# Mutating a nanobody against a Lar family protein

The target was a Lar family restriction alleviation protein from Streptomycetaceae.

Target sequence: MQALKASWGDWMAAFQQRYDRLPRTAPDVRCPNCGARELNLTFCGLPADRVGYASFWCDGCLTGIHLSRCAVPDDVPMDSVHTPVEERTAHTPNYVLVWPTDEDE

Starting nanobody, numbered sequentially: QVQLVESGGGLVQAGGSLRLSCGASGTTSGIILMGWYRQASGKQRELVASIINFGIIKYADSVKGRFTISRDNAKNTVYLQMNSLKPEDTAVYYCKAITGFGEELTEYWGQGTQVTVSS

Structure prediction before any mutation:
């Protein structure tokens, strides 16, 4: 039952594959940790400026990463940090955050 | 804690050029975006051009091909070269910076510089 958890580097690779395809519909990128096709990507920030943070996680294992600052491509949906949390469109679950380490292998 | 100072505005004939400068000072290490907005009398403030860290540039459609934004990271300064100016470009031009991360994104504005384009 005990399996190695995906590193931050593995999660960043999956994120980059998904991000490079935006705003196109879902690529067939699997969770680097559990293999499920349950990856989700949401953005929140300043929509007029297309900057914000990203939440990227798997619903299958409730594990993922958080990018505290990123550019958001045009035509990609995002919430505003000025919108009250209860009125936002993204419904991000509590998930376990994977953090960068010196050994991102 | 970021202060923005614009310069380079003024009166110019249609077809002319101006170069705006905006210097950032204070706690500038966290700046992720610098750019220019403008507000004509009686209108809402609108994006003109912005530059995000690592060179992502955005222009309003109305200025594409005429205006060029650039950044000198060593001086924390952003420039707006405005060519082929039109009377509809008349506005107060504001420098903007965005700092921070996550839910703590902070917007800073300069006091503005007037650009007037006469026909």
């Amino acid at each position: 039952m005990q399996a190695l958890k995906a590193s931050w580097g593995d999660w960043m690779a999956a994120f980059q594959q998904r991000y490079d395809r935006l705003p196109r519909t879902a690529p067939d990128v699997r969770c680097p940790n559990c293999g499920a096709r349950e990856l989700n990507l949401t953005f929140c920030g300043l929509p007029a400026d297309r900057v914000g943070y990203a939440s990227f996680w798997c619903d299958g294992c409730l594990t993922g990463i958080h990018l505290s600052r990123c550019a958001v491509p045009d035509d990609v949906p995002m919430d505003s940090v000025h919108t009250p949390v209860e009125e936002r469109t993204a419904h991000t679950p509590n998930y376990v955050l994977v953090w960068p380490t010196d050994e991102d292998e | 804690q970021v202060q923005l100072v614009e310069s380079g505005g003024g009166l110019v004939q249609a077809g002319g050029s101006l170069r705006l400068s905006c210097g950032a000072s204070g706690t500038t290490s966290g700046i992720i975006l610098m750019g220019w907005y403008r507000q004509a009398s009686g209108k809402q403030r609108e994006l003109v051009a912005s530059i995000i860290n690592f060179g992502i540039i955005k222009y309003a459609d109305s200025v594409k091909g005429r205006f060029t934004i650039s950044r000198d990271n060593a001086k924390n300064t952003v420039y707006l070269q405005m060519n082929s100016l039109k009377p509809e470009d008349t506005a107060v031009y504001y420098c903007k910076a965005i700092t921070g991360f996550g839910e703590e994104l902070t917007e800073y504005w300069g006091q503005g510089t007037q650009v007037t384009v006469s026909s």

All structures and binding changes were computed rather than measured, reflecting how a structure prediction model judged each variant's interface.

## I98S

I98, in the nanobody's CDR3, rested against target residues L46, D49 and V51. Serine was predicted to weaken binding greatly, and the starting design remained the parent. The variant had no reliable binding pose, perhaps because a small polar side chain covered this largely hydrophobic patch poorly.

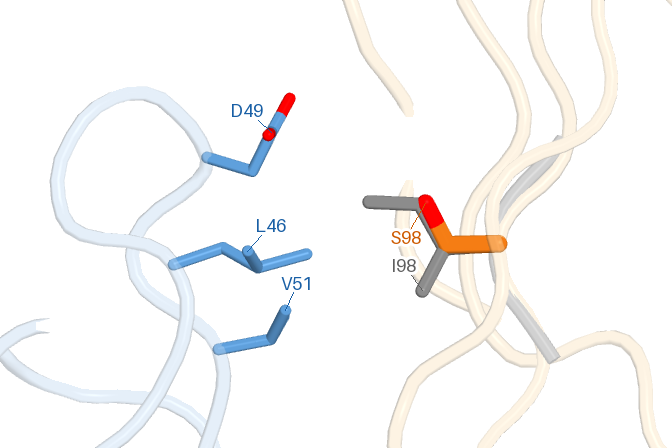
I98S overlaid on the parent's pose, with the old side chain gray, the new one orange and target residues L46, D49 and V51 blue. Dashes in these pictures mark polar contacts in a single prediction; the text counts only contacts that most of the models share.

## K58R

K58 in CDR2 formed a salt bridge with the target's D74. With arginine, predicted binding was much stronger, and this variant became the parent. R58 hydrogen-bonded to the backbone of target A48 instead, while the nanobody's L105 gained packing against target V51 and Y53. Arginine's longer reach and broader set of hydrogen-bond donors probably suited this loop.

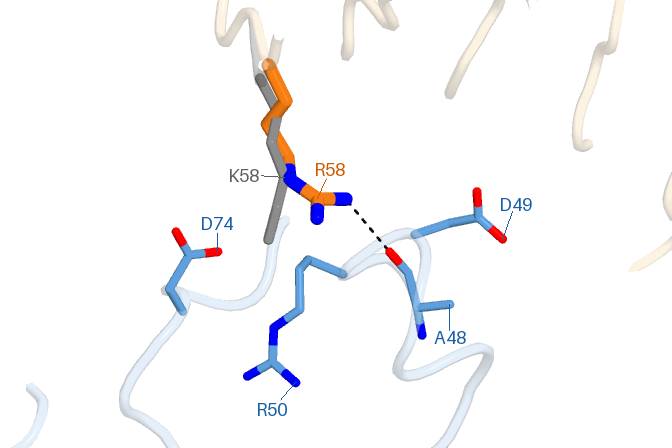
K58R beside target residues A48, D49, R50 and D74.

## R58N

Asparagine replaced the arginine that bonded to the backbone of target A48. The variant was a far poorer predicted binder and could not be placed with confidence. Asparagine is short and neutral, so it likely could neither reach that backbone nor pair with target D74.

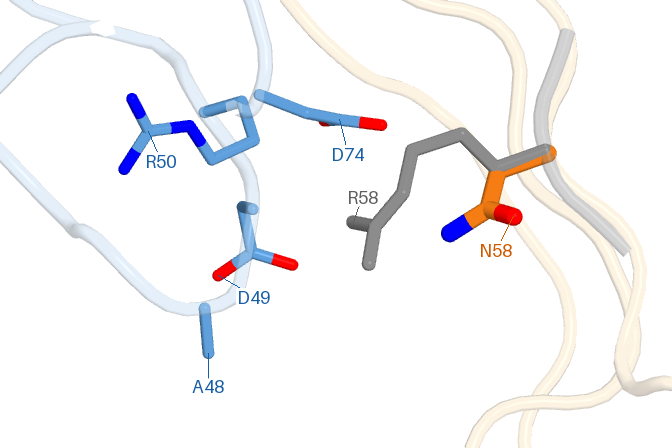
R58N on the parent's pose, near target A48, D49, R50 and D74.

## L33R+R58K+T106N

In the parent, L33 touched target V51, R58 bonded to target A48, and T106 had no consistent partner. Together the mutations were predicted to weaken binding sharply, leaving the pose uncertain. Restoring lysine undid the earlier improvement, and a charge beside valine may have added to the cost.

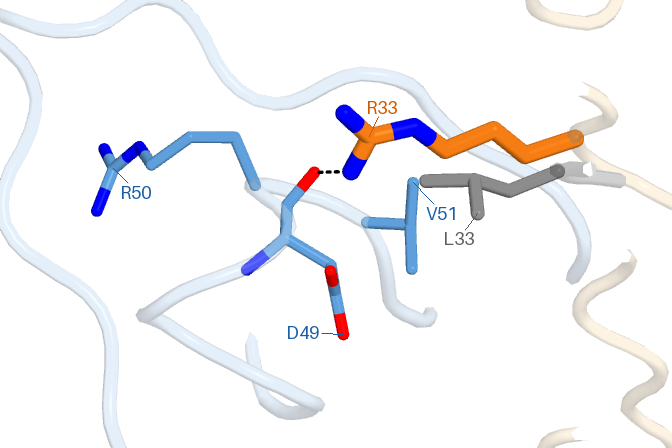
L33R with target residues D49, R50 and V51.

## I98Y+F101Y+L105I

All three sites lay in CDR3: I98 met target L46, D49 and V51, F101 grazed target S68 and R69, and L105 covered target G45, L46, V51, G52 and Y53. Predicted binding was much weaker, with no dependable pose. Tyrosine may have been too bulky at 98, but the three effects could not be separated.

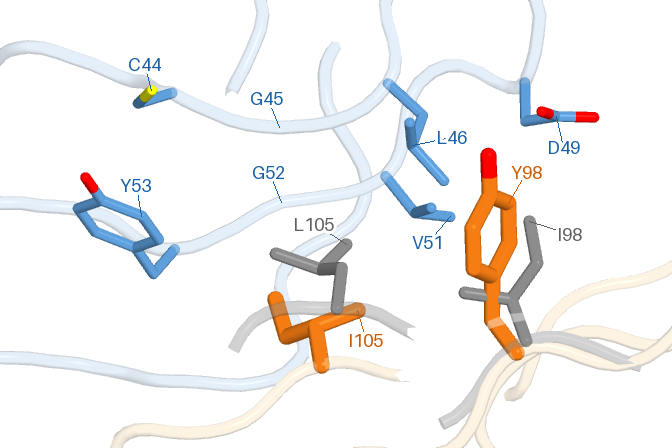
L105I and I98Y on the parent's pose, around target L46, D49, V51 and Y53.

## I32Y+L105Q

I32 in CDR1 lay against target V51 and R69, and L105 against the target patch around L46 and Y53. This pair gave a much poorer predicted binder whose placement was unresolved. Crowding at 32 and a polar amide on a hydrophobic surface at 105 were both plausible causes.

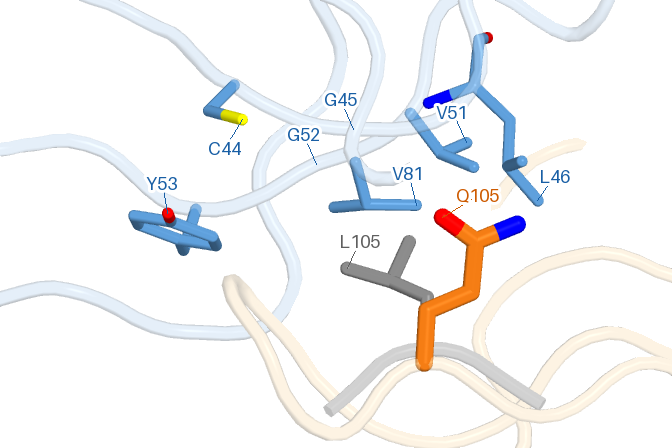
L105Q on the parent's pose, among target residues including L46, V51, Y53 and V81.

## L33Q+G102L

The nanobody's L33 contacted target V51, and its G102 made a backbone hydrogen bond to target H66. Predicted binding fell steeply, and no trustworthy pose emerged. Glutamine may have spoiled a hydrophobic contact, or leucine may have crowded a close backbone approach.

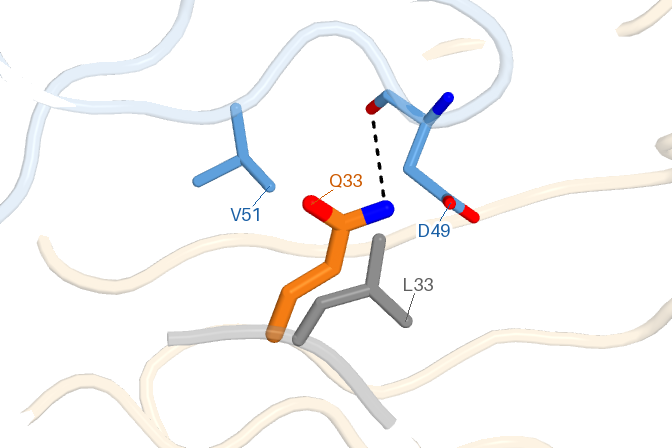
L33Q next to target D49 and V51.

## G102A

Here G102, the backbone partner of target H66, was changed alone. The added methyl group was predicted to weaken binding severely. Although the complex could not be modelled confidently, the result suggested that this position needed glycine's small size or its unusual backbone angles.

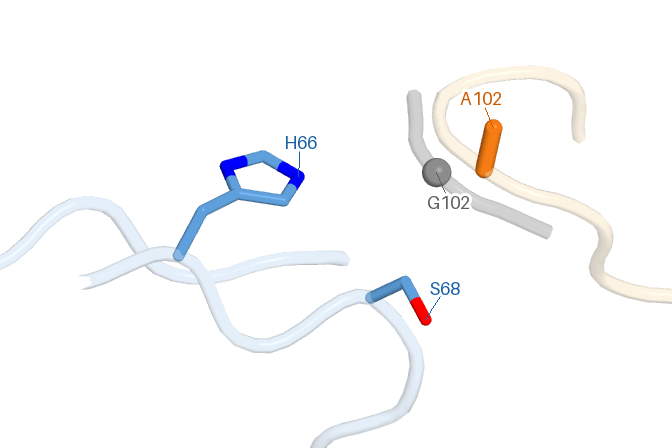
G102A with target H66 and S68.

## I52Q

I52 in CDR2 sat against target V51 and A71. Glutamine made predicted binding far weaker. Q52 kept both contacts and added a hydrogen bond to the backbone of target R50. However, the nanobody's L33 and L105 lost contact with target V51, and G102 lost its bond to target H66. The longer side chain apparently gained a local bond at the expense of the wider fit.

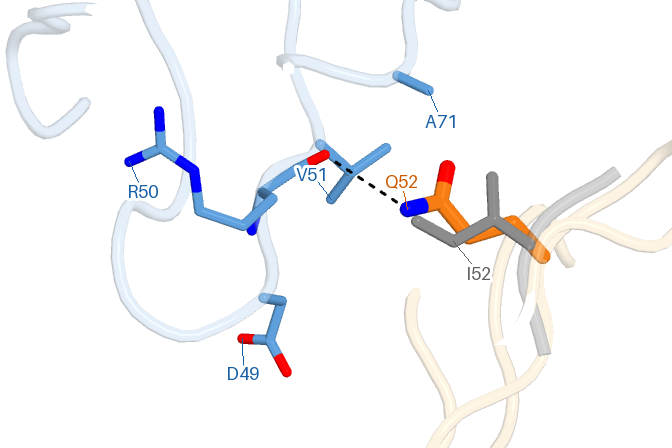
I52Q among target residues D49, R50, V51 and A71.

## E103P+E107D

In CDR3, E103 leaned on target Y53, while E107 touched target L46 and lay near the like-charged D49. The double mutant was a much weaker predicted binder, without a settled pose. Proline may have distorted the loop, and the shorter aspartate may have lost packing while keeping the repulsion.

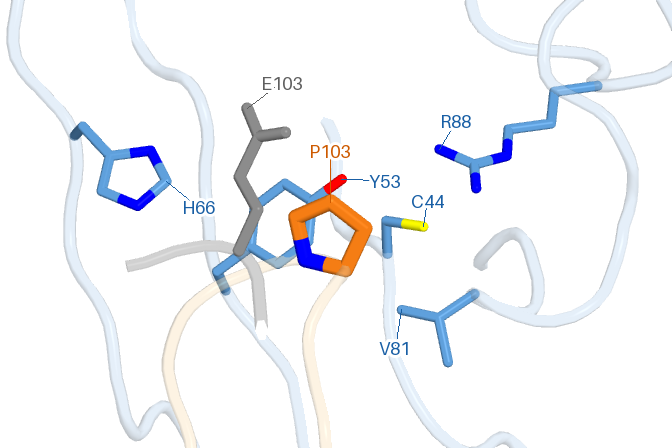
E103P on the parent's pose, with target residues including Y53, H66, V81 and R88.

## G100P

The backbone of the nanobody's G100 hydrogen-bonded to target R69. Proline caused a large drop in predicted binding and left the contacts undetermined. Its ring restricts the backbone and removes the amide hydrogen, which probably disrupted this stretch of CDR3.

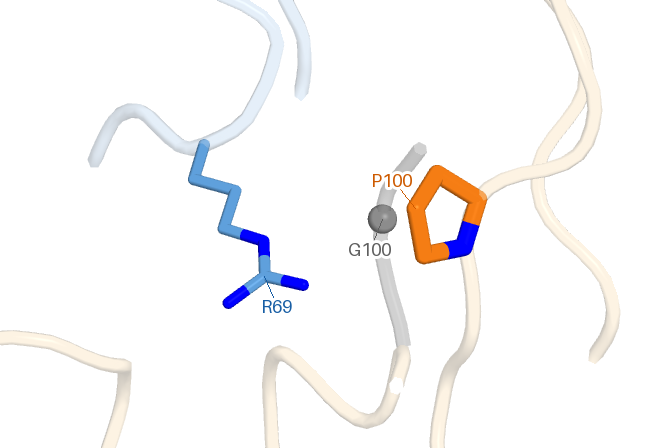
G100P beside target R69.

## G30K+R58A

G30 in CDR1 only brushed target R69, whereas R58 held the backbone of target A48. Binding was predicted to be far weaker, and the pose was unreliable. Losing arginine was a likely cause, as with R58N, though lysine near target R69 could also have been repelled.

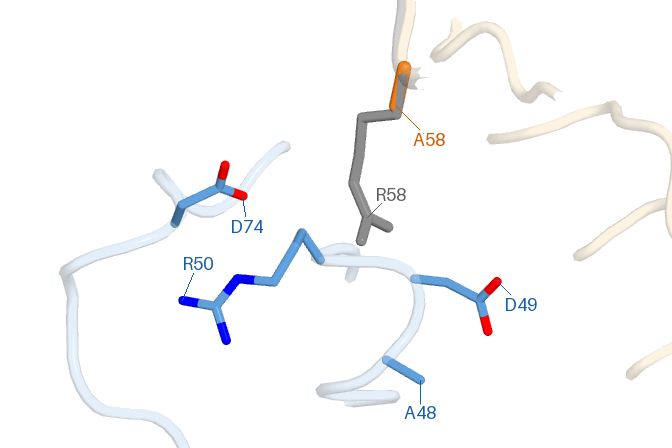
R58A on the parent's pose, facing target A48, D49, R50 and D74.

## F101T

F101 in CDR3 made only glancing contact with target S68 and R69. Threonine was predicted to weaken binding, so the K58R design stayed the parent.

T101 packed against both residues, the nanobody's F54 reached target R69, and its G102 and E103 gained hydrogen bonds to target S68 and Y53, respectively. Meanwhile G102 lost target H66, and L105 lost target V51 and G52. The loop seemed to have shifted, giving up more than it gained.

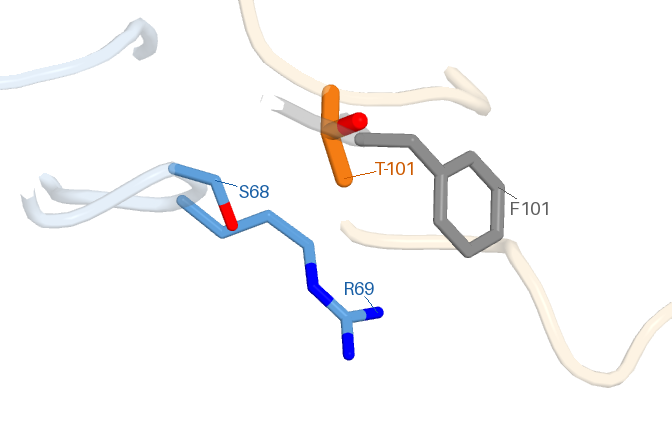
F101T with target S68 and R69.

## I56T+L105I

I56 in CDR2 scarcely reached target A71, while L105 spanned target G45, L46, V51, G52 and Y53. The variant was a better predicted binder, and both mutations were carried forward. T56 made no lasting contact, and I105 packed against target L46, G52, Y53 and now V81. Isoleucine's branching may have fitted this hydrophobic surface better, although neither mutation was tested alone. Its earlier appearance alongside I98Y+F101Y had therefore been a poor guide to its value.

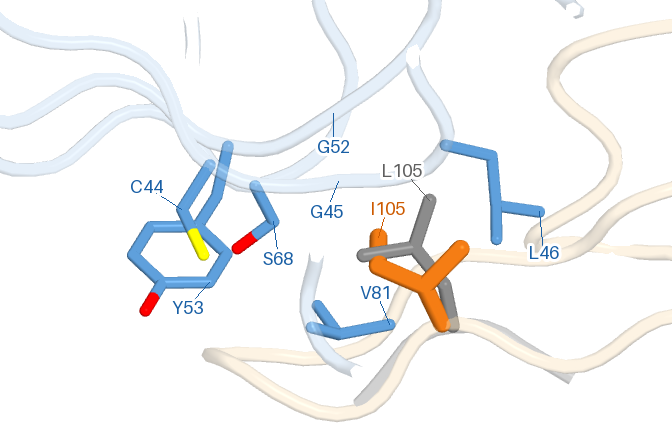
L105I among target residues including L46, G52, Y53 and V81.

## I52D+R58N+E103Y

In the new parent, I52 touched target V51 and A71, and E103 touched target Y53. R58 now bonded to the target's D49 backbone, lay against its R50 and formed a salt bridge with its D74. The three mutations were predicted to weaken binding greatly, and no credible pose was found. R58N had already been costly alone, and aspartate at 52 probably suited its nonpolar neighbours poorly. The effect of E103Y remained unknown.

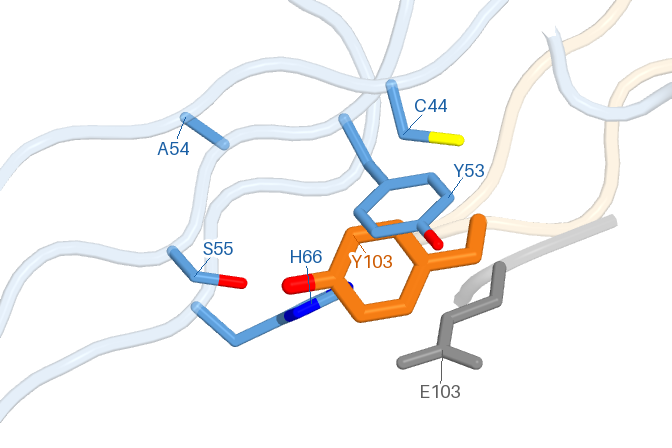
E103Y on the parent's pose, near target residues including C44, Y53 and H66.

## I52T+N53I+I98V

The nanobody's I52 contacted target V51 and A71, N53 had no regular partner, and I98 contacted target L46, D49 and V51. Predicted binding was stronger, making this variant the parent.

T52 only skimmed target V51, I53 had no stable contact, and V98 kept just target L46. However, the nanobody's F54 now packed against target R69, C70 and A71. Smaller branched side chains at 52 and 98 may have let CDR2 settle differently, but no single mutation could be credited.

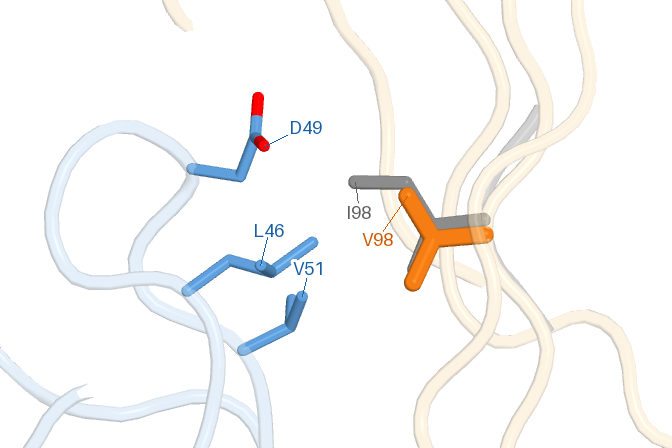
I98V with target L46, D49 and V51.

## I31Y+F54I

I31 in CDR1 lightly touched target R69, and F54 lay across target R69, C70 and A71. The result was a far poorer predicted binder, and the parent was retained. Y31 found no steady partner, I54 reached only target A71, and G102 lost its backbone bond to target S68. Losing the broad aromatic face at 54 was a likely cause, though I31Y may have contributed.

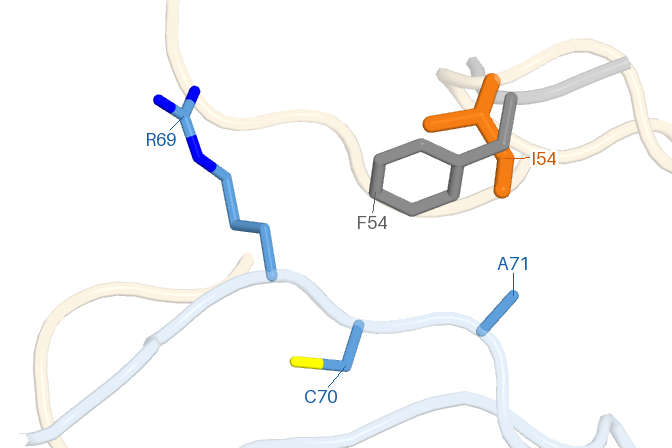
F54I beside target R69, C70 and A71.

## The final design: I52T+N53I+I56T+K58R+I98V+L105I

The best design had a confidently modelled interface and was predicted to bind much more strongly than the starting nanobody.

Final sequence: QVQLVESGGGLVQAGGSLRLSCGASGTTSGIILMGWYRQASGKQRELVASITIFGTIRYADSVKGRFTISRDNAKNTVYLQMNSLKPEDTAVYYCKAVTGFGEEITEYWGQGTQVTVSS

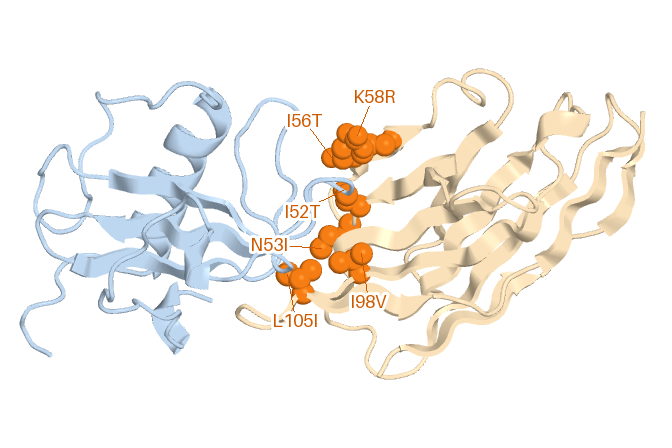
The final complex, with the target pale blue, the nanobody pale orange and the mutated side chains as orange spheres.

## What this target wanted from a binder

The predictions favored compact hydrophobic side chains over the target's L46, V51, Y53 and V81, supplied by the nanobody's I32, L33, V98 and I105, and an aromatic F54 along target R69 to A71. Arginine was preferred at 58, ending up paired with target D74, while the unmutated Y37 and K96 engaged target D49. Glycines at 100 and 102 provided backbone hydrogen bonds to target H66, S68 and R69.

The predictions argued against short side chains at 58, serine at 98, glutamine at 52, proline at 100, threonine at 101 and even alanine at 102. Polar residues at 33 or 105 and tyrosine at 32 or 98 also looked unfavorable, though they were tried only in combinations. New hydrogen bonds did not improve predicted binding when contacts elsewhere were lost with them.